# Editing a nanobody against AlkB

The target is the bacterial alpha-ketoglutarate-dependent dioxygenase AlkB.

Target sequence: MLGRLDLPDADVRLQPAWLTAADAAMAFATLHRAIDWENHPVRLFGREHAAPRLSRWFGDAGTAYRYSGIVREPSPWLPPLAALRERLSAELDVEFNSVLANLYRDGRDAMGWHADDEPELGSDPVIASLSLGATRRFVVKHRDGTPRLAVELPAGSLLVMQGRTQANYRHALPRTARPVRPRINLTFRNVATRR

Starting nanobody, numbered sequentially along the chain: QVQLQESGGGLVQPGGSLRLSCAASGLTFIVYYASWYRQAPGKERELVATTNLVFYSTQYADSVKGRFTISRDNAKNTVSLQMNSLKPEDTAVYYCNLRYFRRYKREDYWGQGTQVTVSS

Predicted structure:
């Protein structure tokens, strides 16, 4: 059951055990091994740096995704990702056609403040975020500064961001000095296809 | 069309064993779960065992844990239930269920059932 978080002018929902613990553990092991992880550099202060995470973009033909200013063609679906896409699309009544997989190797890997507001996502997108592996802290903050919320995302949890969430809020996955094991995040989206 | 054929039921004495099989034909899509259910006379249908066919985890009802084992044979496209240490309480019609997700919808396919009777 997806529970709504207390964030005004947003619709963010969390199901902590969308996958059972056993399914989540097997999904992590399978996908960690099967995905050909990439590092896509980011530009900071005029210099190129390795991104603080690994990633791989998957999707239907014609779904090109812009990330950090670079347009990426998707890799073909892996069967376990396609199965997750079908289940999520059925349960959320959204045709997901892409997934961004992120690997956070340890606490030094992170995702900075951002919104999923790229033009190819359209207005008020539905974003389904499945967490596998280590629990990490996820933070959401209104663009005006308040309100602010932090939530733990354990393995098997599904976070759904919809409604005005991206228009009004930003989110991040902060670094941590605590020793943590790897985390995979799977972020499913409907990306506008090119003509 | 998906068709399910259950087999392996029968009469067995308490403490005995049976192996149920569910053969599927006509599959053209990814099946997410395979499960065995049972229904005793006058009772509701209950889940006995399930396996995730995408990630291969298994789950069992408490009443059968340690006695029953669900498994799959990918080459024969079958799902089996090994039932050991059978008790009279296990007497029921056993049904195979396959669940998949397609076109914004959860779909279930059911077998016709196979009778298991545990009696002296």
């Amino acid at each position: 059951m997806l529970g709504r978080l207390d964030l005004p002018d947003a619709d963010v929902r969390l199901q902590p055990a969308w996958l059972t613990a056993a399914d989540a553990a097997m999904a992590f092991a399978t996908l960690h091994r099967a995905i050909d992880w990439e590092n896509h550099p980011v530009r900071l202060f005029g210099r190129e740096h390795a991104a603080p995470r690994l990633s791989r973009w998957f999707g239907d033909a014609g779904t090109a995704y812009r990330y950090s200013g670079i347009v990426r063609e998707p890799s073909p679906w892996l069967p376990p990702l396609a199965a997750l896409r079908e289940r999520l699309s059925a349960e959320l009544d959204v045709e997901f056609n892409s997934v961004l997989a992120n690997l956070y190797r340890d606490g030094r890997d992170a995702m900075g403040w951002h919104a999923d507001d790229e033009p190819e996502l359209g207005s008020d997108p539905v974003i389904a975020s499945l967490s596998l592996g280590a629990t990490r802290r996820f933070v959401v903050k209104h663009r005006d500064g308040t309100p602010r919320l932090a939530v733990e995302l354990p393995a098997g949890s599904l976070l759904v961001m919809q409604g005005r969430t991206q228009a009004n809020y930003r989110h991040a996955l902060p670094r941590t000095a605590r020793p943590v094991r790897p985390r995979i995040n799977l972020t499913f989206r409907n990306v506008a296809t090119r003509r | 069309q998906v068709q399910l054929q259950e087999s392996g039921g029968g009469l067995v004495q308490p403490g005995g064993s049976l192996r149920l099989s569910c053969a599927a034909s006509g599959l053209t899509f990814i099946v997410y779960y395979a499960s065995w259910y049972r229904q005793a006379p006058g009772k509701e249908r209950e889940l006995v065992a399930t396996t995730n066919l995408v990630f291969y985890s298994t789950q069992y009802a408490d009443s059968v844990k340690g006695r029953f084992t669900i498994s799959r044979d990918n080459a024969k496209n079958t799902v089996s239930l090994q039932m050991n240490s059978l008790k009279p309480e296990d007497t029921a019609v056993y049904y195979c269920n396959l669940r998949y997700f397609r076109r914004y919808k959860r779909e279930d396919y059911w077998g016709q059932g196979t009778q298991v009777t545990v009696s002296s």

All structures and binding effects described here are computed predictions, not measurements.

## 1. Y33N and Y104D

The candidate carrying Y33N and Y104D is expected to be a far weaker binder than the starting design, which remains the incumbent. In the binder's CDR1, Tyr33 only grazes target Asp23 and Arg87. In CDR3, Tyr104 lies against target Ser89, Asp93, Val94 and Glu95, hydrogen-bonding to the last. An aspartate could be repelled by this acidic patch, but the candidate has no reliable pose to show it.

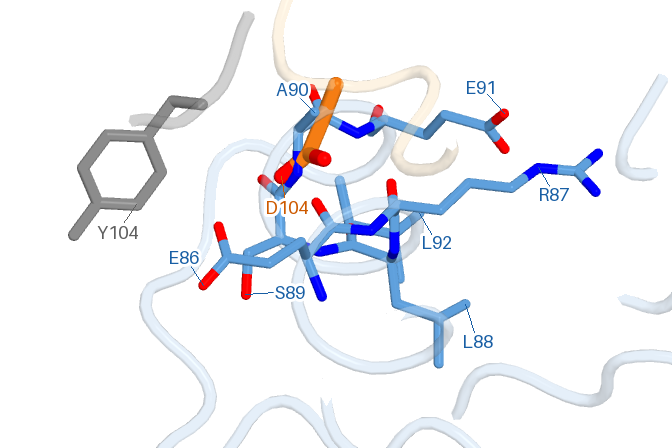
Y104D laid onto the incumbent's pose near target residues Glu86 to Leu92, with the old side chain gray, the new one orange and the target blue. Each close-up shows one of several predicted models, with close polar atoms joined by dashes; only those that persist from model to model count as bonds in the text.

## 2. Y32I and F101M

Pairing Y32I with F101M gives a candidate far inferior by the score. The incumbent's Tyr32 rests on target Ala83 and Arg87, and its Phe101 on Glu86, Arg87 and Ala90 of the same helix. Flat rings may cover this surface better than aliphatic chains, though the new complex cannot be modelled confidently.

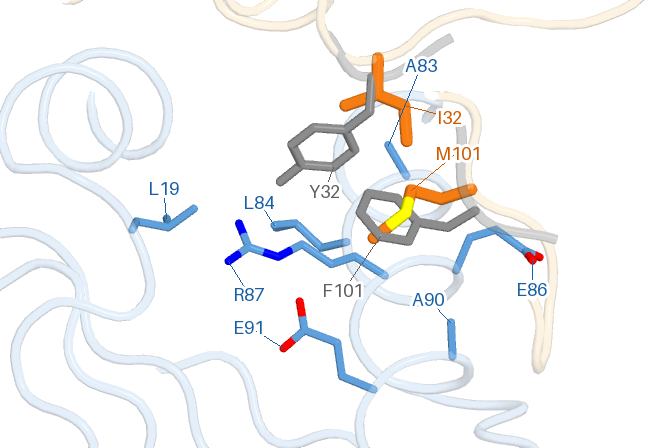
F101M and Y32I beside target Ala83, Glu86, Arg87 and Ala90.

## 3. Y33N and Q59L

With Y33N and Q59L, the nanobody is expected to be a much weaker binder. Its CDR2 residue Gln59 touches and hydrogen-bonds to target Thr20, a bond that leucine's side chain cannot make. The candidate's placement is uncertain, and either edit could be responsible.

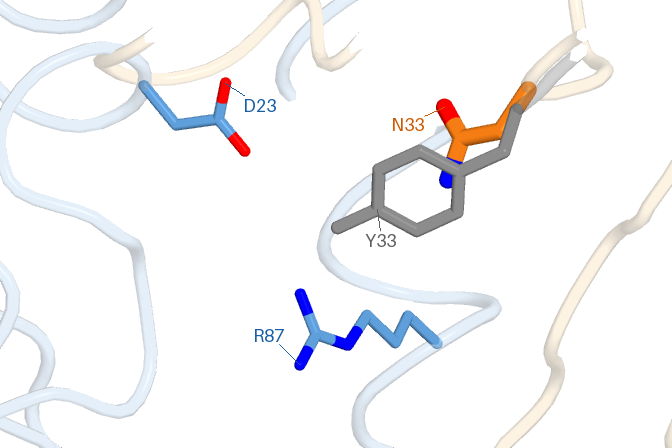
Y33N laid onto the incumbent's pose near target Asp23 and Arg87.

## 4. Y32F and Y104R

The Y32F and Y104R candidate is superior by the score and becomes the incumbent. Binder Phe32 keeps the contacts with target Ala83 and Arg87 and adds Leu84, a natural partner for a nonpolar ring. Binder Arg104 still lies along target Ser89, Val94 and Glu95, but trades the hydrogen bond to Glu95 for a salt bridge with Asp93. Binder Ile30 also gains contact with target Ala83. Both closer packing and charge pairing plausibly contribute.

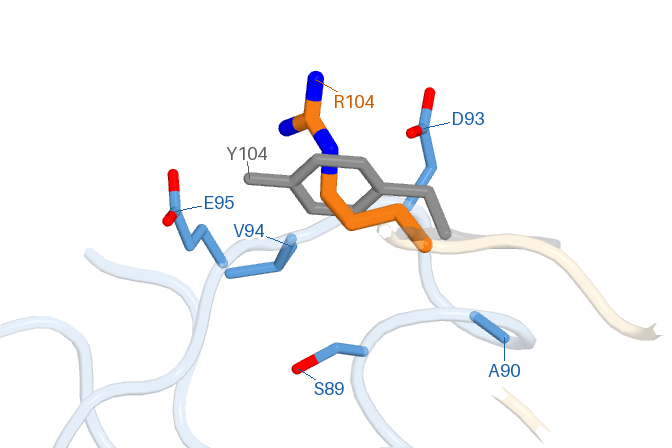
Y104R among target Ser89, Asp93, Val94 and Glu95.

## 5. F55W and S57L

A far weaker binder is expected from F55W with S57L. In the incumbent's CDR2, Phe55 sits among target Met26, Ala27, Pro80 and Leu84, while Ser57 touches target Ala22 and hydrogen-bonds to Asp23. Both edits add bulk, and leucine has no hydroxyl to offer. Without a dependable pose, crowding and a lost bond remain possibilities only.

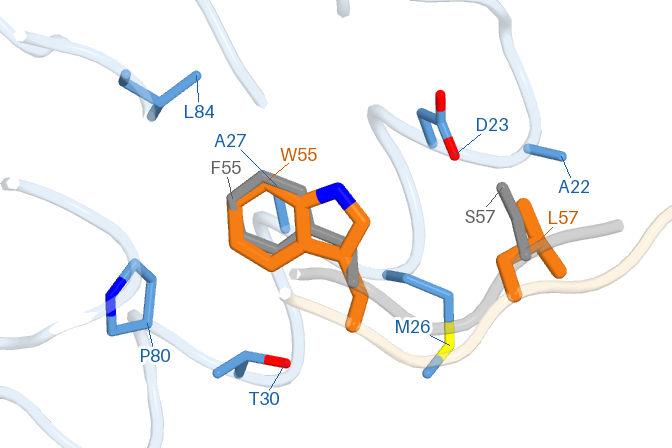
F55W and S57L near target Ala22, Asp23, Met26, Pro80 and Leu84.

## 6. I30P and Y56G

Introducing I30P and Y56G is expected to make a stronger binder, so both are carried forward. Binder Pro30 gives up isoleucine's contacts with target Pro79 and Ala83, and binder position 56 has no lasting contact before or after. Neighboring Phe55, however, now reaches target Thr30. Direct contacts explain little here; proline and glycine may instead alter the shapes the loops prefer.

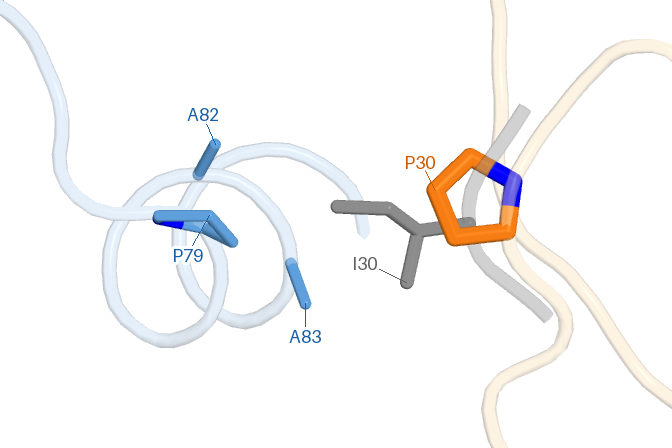
I30P near target Pro79, Ala82 and Ala83.

## 7. Y33W and F55V

By the score, Y33W with F55V is far inferior. In this incumbent, binder Tyr33 hydrogen-bonds to both target Asp23 and Arg87, a bridge that tryptophan may not reproduce. Valine is probably too short to span the nonpolar patch under binder Phe55. No trustworthy pose is available to check either idea.

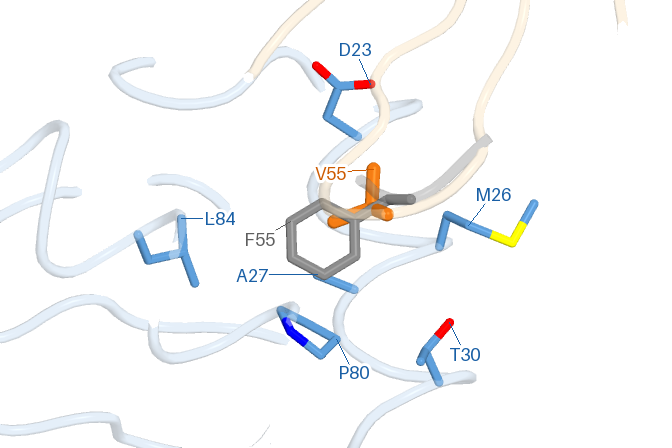
F55V facing target Met26, Ala27, Thr30, Pro80 and Leu84.

## 8. S57R and F101Y

The combination of S57R and F101Y is expected to be a much weaker binder. Binder Arg57 stays against target Ala22 and Asp23, replacing serine's hydrogen bond with a salt bridge. Binder Tyr101 meets target Glu86, Arg87 and Ala90, just as phenylalanine does. These contacts do not explain the drop, and they show that a new salt bridge need not mean a better design.

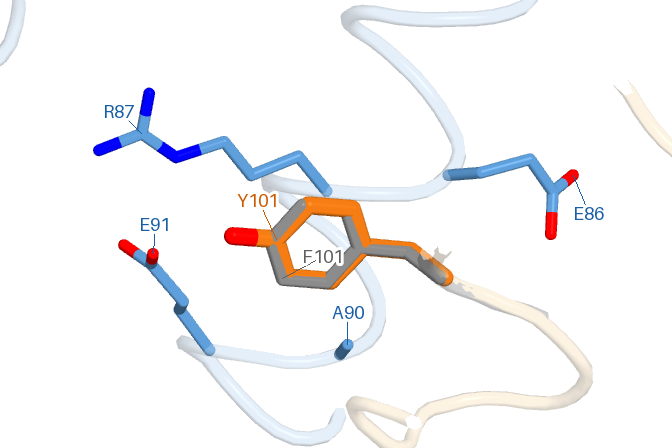
F101Y beside target Glu86, Arg87, Ala90 and Glu91.

## 9. N52I, F55Y and F101W

Together, N52I, F55Y and F101W are far inferior by the score. The binder's Asn52, in CDR2, hydrogen-bonds to target Asp23, and isoleucine would deprive that carboxylate of a partner. The other edits enlarge rings already seated on the target. The pose is unresolved, as is each edit's share of the loss.

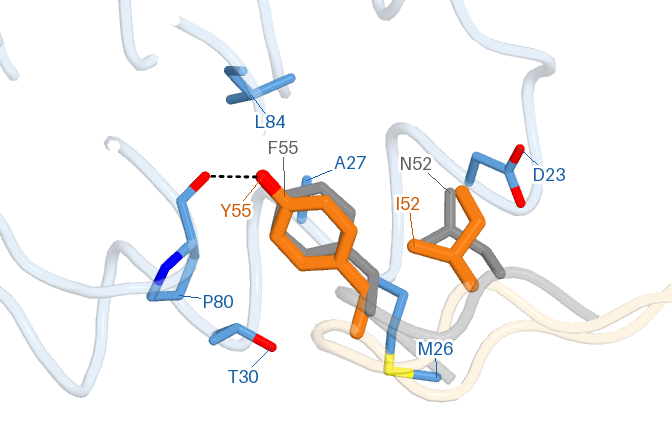
F55Y and N52I near target Asp23, Met26, Pro80 and Leu84.

## 10. F32L, Y33S and F101W

This candidate carries F32L, Y33S and F101W and is expected to be a far weaker binder. It cannot be placed with confidence. The binder's CDR1 loses two rings, and serine is probably too short to link target Asp23 and Arg87. Tryptophan's effect cannot be separated from those losses.

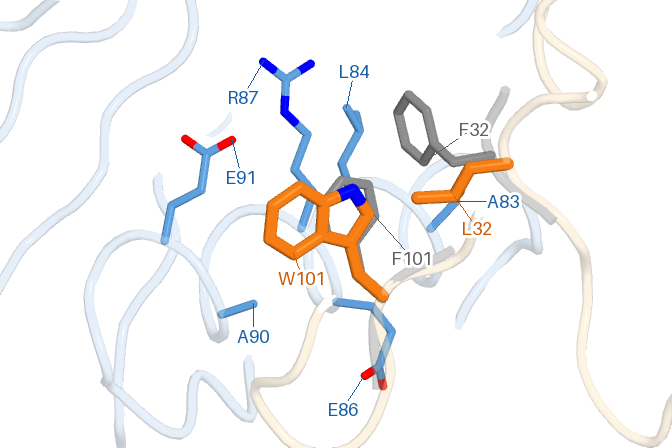
F101W and F32L along target Ala83, Leu84, Arg87 and Ala90.

## 11. F32D, Y33E and F55W

The edits F32D, Y33E and F55W leave the candidate greatly inferior by the score. Neither new acidic residue holds a contact, despite the positive charge of target Arg87, which now has binder Arg99 close by. Binder Trp55 keeps phenylalanine's partners and adds target Asp23. Lost CDR1 contacts and repulsion between the arginines are plausible costs.

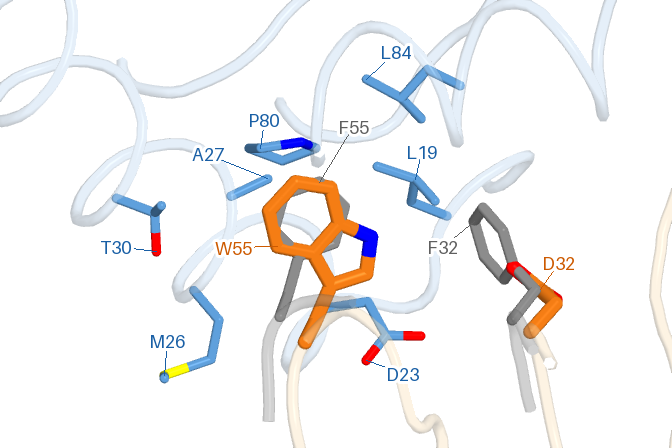
F55W and F32D with target Leu19, Asp23, Met26, Pro80 and Leu84.

## 12. F101I and R104P

Applying F101I and R104P is expected to yield a much weaker binder. Binder Ile101 keeps target Arg87 and Ala90 but exchanges Glu86 for Glu91. Binder Pro104 retains none of arginine's contacts, including the salt bridge to target Asp93, and binder Phe55 loses target Thr30. The cost may therefore extend beyond CDR3.

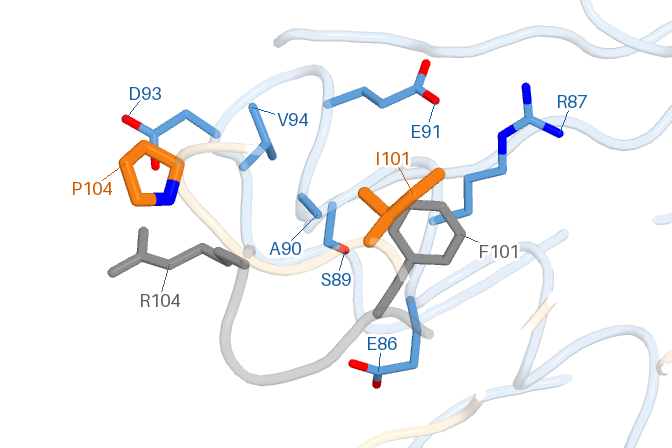
F101I and R104P near target Glu86, Arg87, Ala90, Glu91 and Asp93.

## 13. F32N, Y33R and F55Y

A candidate with F32N, Y33R and F55Y is far inferior by the score. Binder Arg33 forms a salt bridge with target Asp23, and binder Tyr55 hydrogen-bonds to the backbone of target Pro80. However, the binder's Asn32 disengages, its Arg33 lacks tyrosine's bond to target Arg87, and its Tyr55 and Arg104 lose target Leu84 and Val94, respectively. The new polar bonds apparently cannot repay these losses.

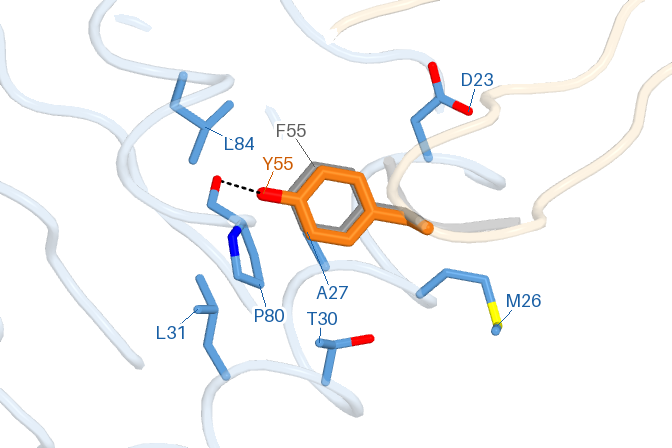
F55Y among target Met26, Ala27, Thr30, Pro80 and Leu84.

## 14. N52Y, F101E and R102K

From N52Y, F101E and R102K, a far weaker binder is expected. No convincing pose emerges. Tyrosine may be too large to replace binder Asn52 against target Asp23, and binder Glu101 would bring negative charge toward target Glu86. Binder Arg102 only brushes that glutamate, and lysine preserves its charge.

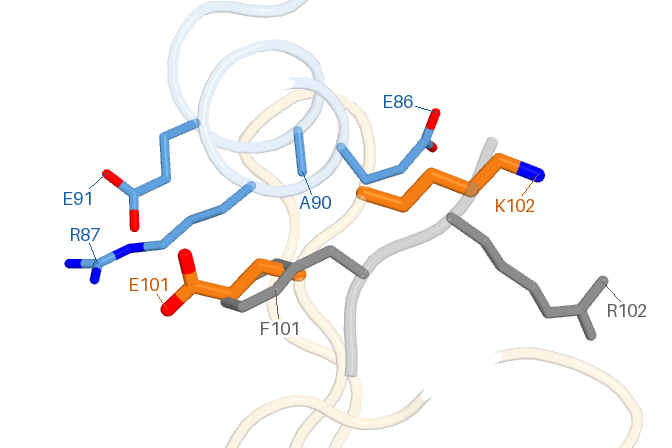
F101E and R102K laid onto the incumbent's pose near target Glu86, Arg87, Ala90 and Glu91.

## 15. V54K and R104G

The V54K and R104G pair is much inferior by the score. Binder Val54 nestles against target Pro80 and Ala83, a nonpolar spot that probably suits lysine poorly. Glycine removes the binder side chain that pairs with target Asp93. Both explanations are tentative because the candidate's orientation is uncertain.

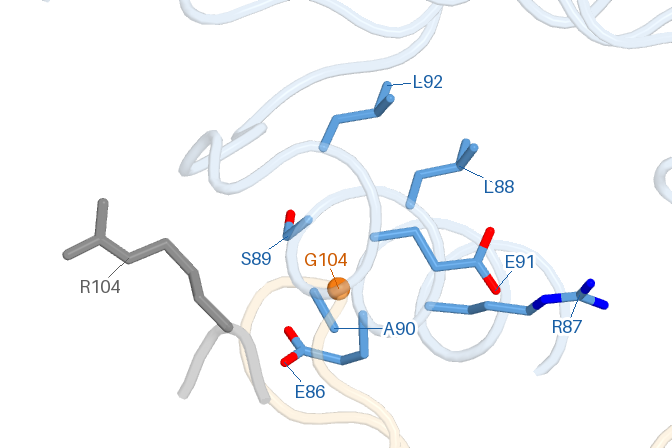
R104G laid onto the incumbent's pose near target residues Glu86 to Leu92.

## 16. Q59T and R104Y

With Q59T and R104Y, the candidate is expected to be a weaker binder, and the incumbent stands. The shorter binder Thr59 leaves target Thr20 and only skims Ala22. The restored binder Tyr104 covers target Ser89, Asp93, Val94 and Glu95 without a salt bridge. This fits a preference for positive charge there, although Q59T could also account for the decline.

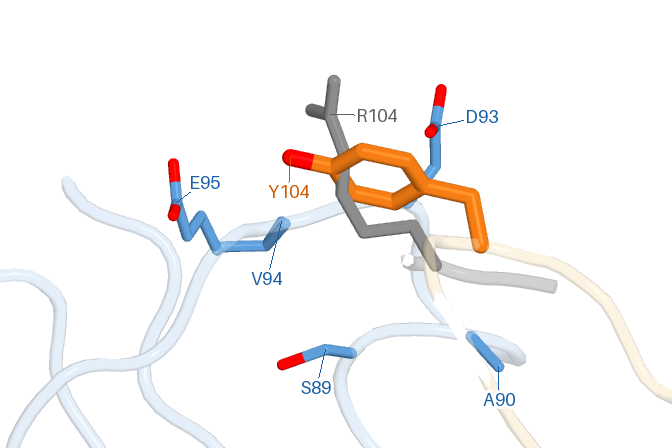
R104Y beside target Ser89, Asp93, Val94 and Glu95.

## 17. Q59P and F101P

Two prolines, Q59P and F101P, make the candidate far inferior by the score. They replace the binder side chains that meet target Thr20 and the helix around target Arg87. Proline also constrains the backbone and could distort either region, but no reliable complex is predicted.

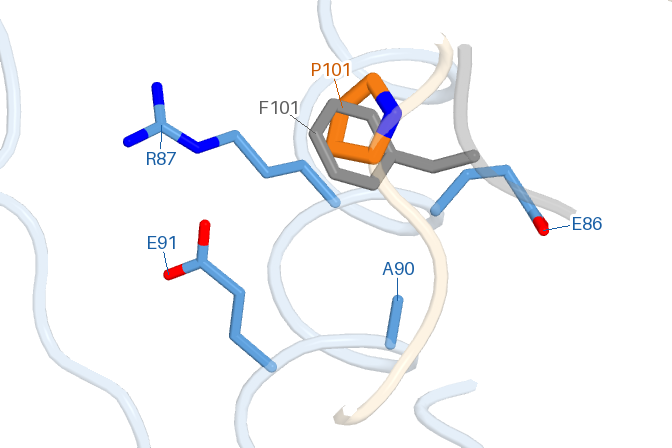
F101P laid onto the incumbent's pose near target Glu86, Arg87, Ala90 and Glu91.

## 18. F101Y, R106I and E107Y

The candidate combining F101Y, R106I and E107Y is expected to be a stronger binder and becomes the incumbent. Binder Tyr101 retains target Glu86, Arg87 and Ala90. Binder Ile106 grazes target Ala90, as arginine does, plus Glu91, while binder position 107 has no persistent contact either way. The contacts leave the gain unexplained. Since F101Y is tolerated here, S57R becomes the likelier cause of candidate 8's drop.

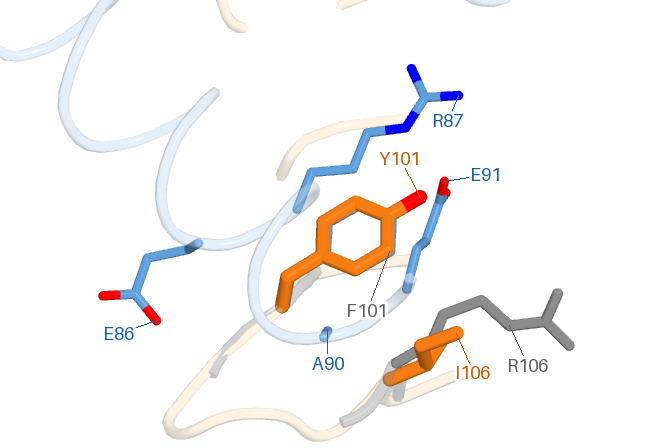
F101Y and R106I near target Glu86, Arg87, Ala90 and Glu91.

## What the predictions favor

Candidate 18 is the best overall. It carries I30P, Y32F, Y56G, F101Y, Y104R, R106I and E107Y, has a confidently modelled interface, and is expected to be a far stronger binder than the starting design.

Final sequence: QVQLQESGGGLVQPGGSLRLSCAASGLTFPVFYASWYRQAPGKERELVATTNLVFGSTQYADSVKGRFTISRDNAKNTVSLQMNSLKPEDTAVYYCNLRYYRRRKIYDYWGQGTQVTVSS

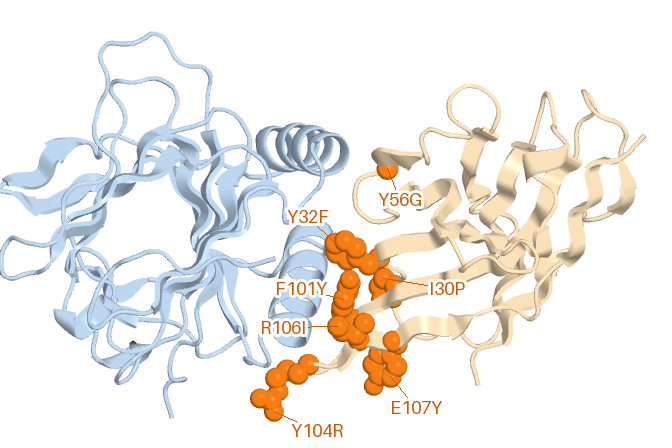
The final complex, with the target pale blue, the binder pale orange and side chains that differ from the start as orange spheres.

The predictions favor aromatic binder residues on the target's helices: Phe32 against target Ala83, Leu84 and Arg87; Phe55 in the patch around target Met26 and Pro80, with small, nonpolar Val54 beside it; and phenylalanine or tyrosine at 101 over target Glu86, Arg87 and Ala90.

They also favor neutral hydrogen-bond donors around target Asp23, supplied by binder Tyr33, Asn52 and Ser57, with binder Gln59 resting on target Thr20. Arginine at binder position 104 appears to suit the target's acidic loop, although its salt bridge to Asp93 is not seen in the final model.

Changes to avoid include charged or small polar residues at binder position 32, replacing Phe55 or the partners of target Asp23, and acidic residues or proline at binder positions 101 and 104. Every edit is tested alongside others, so these preferences are inferences from combinations.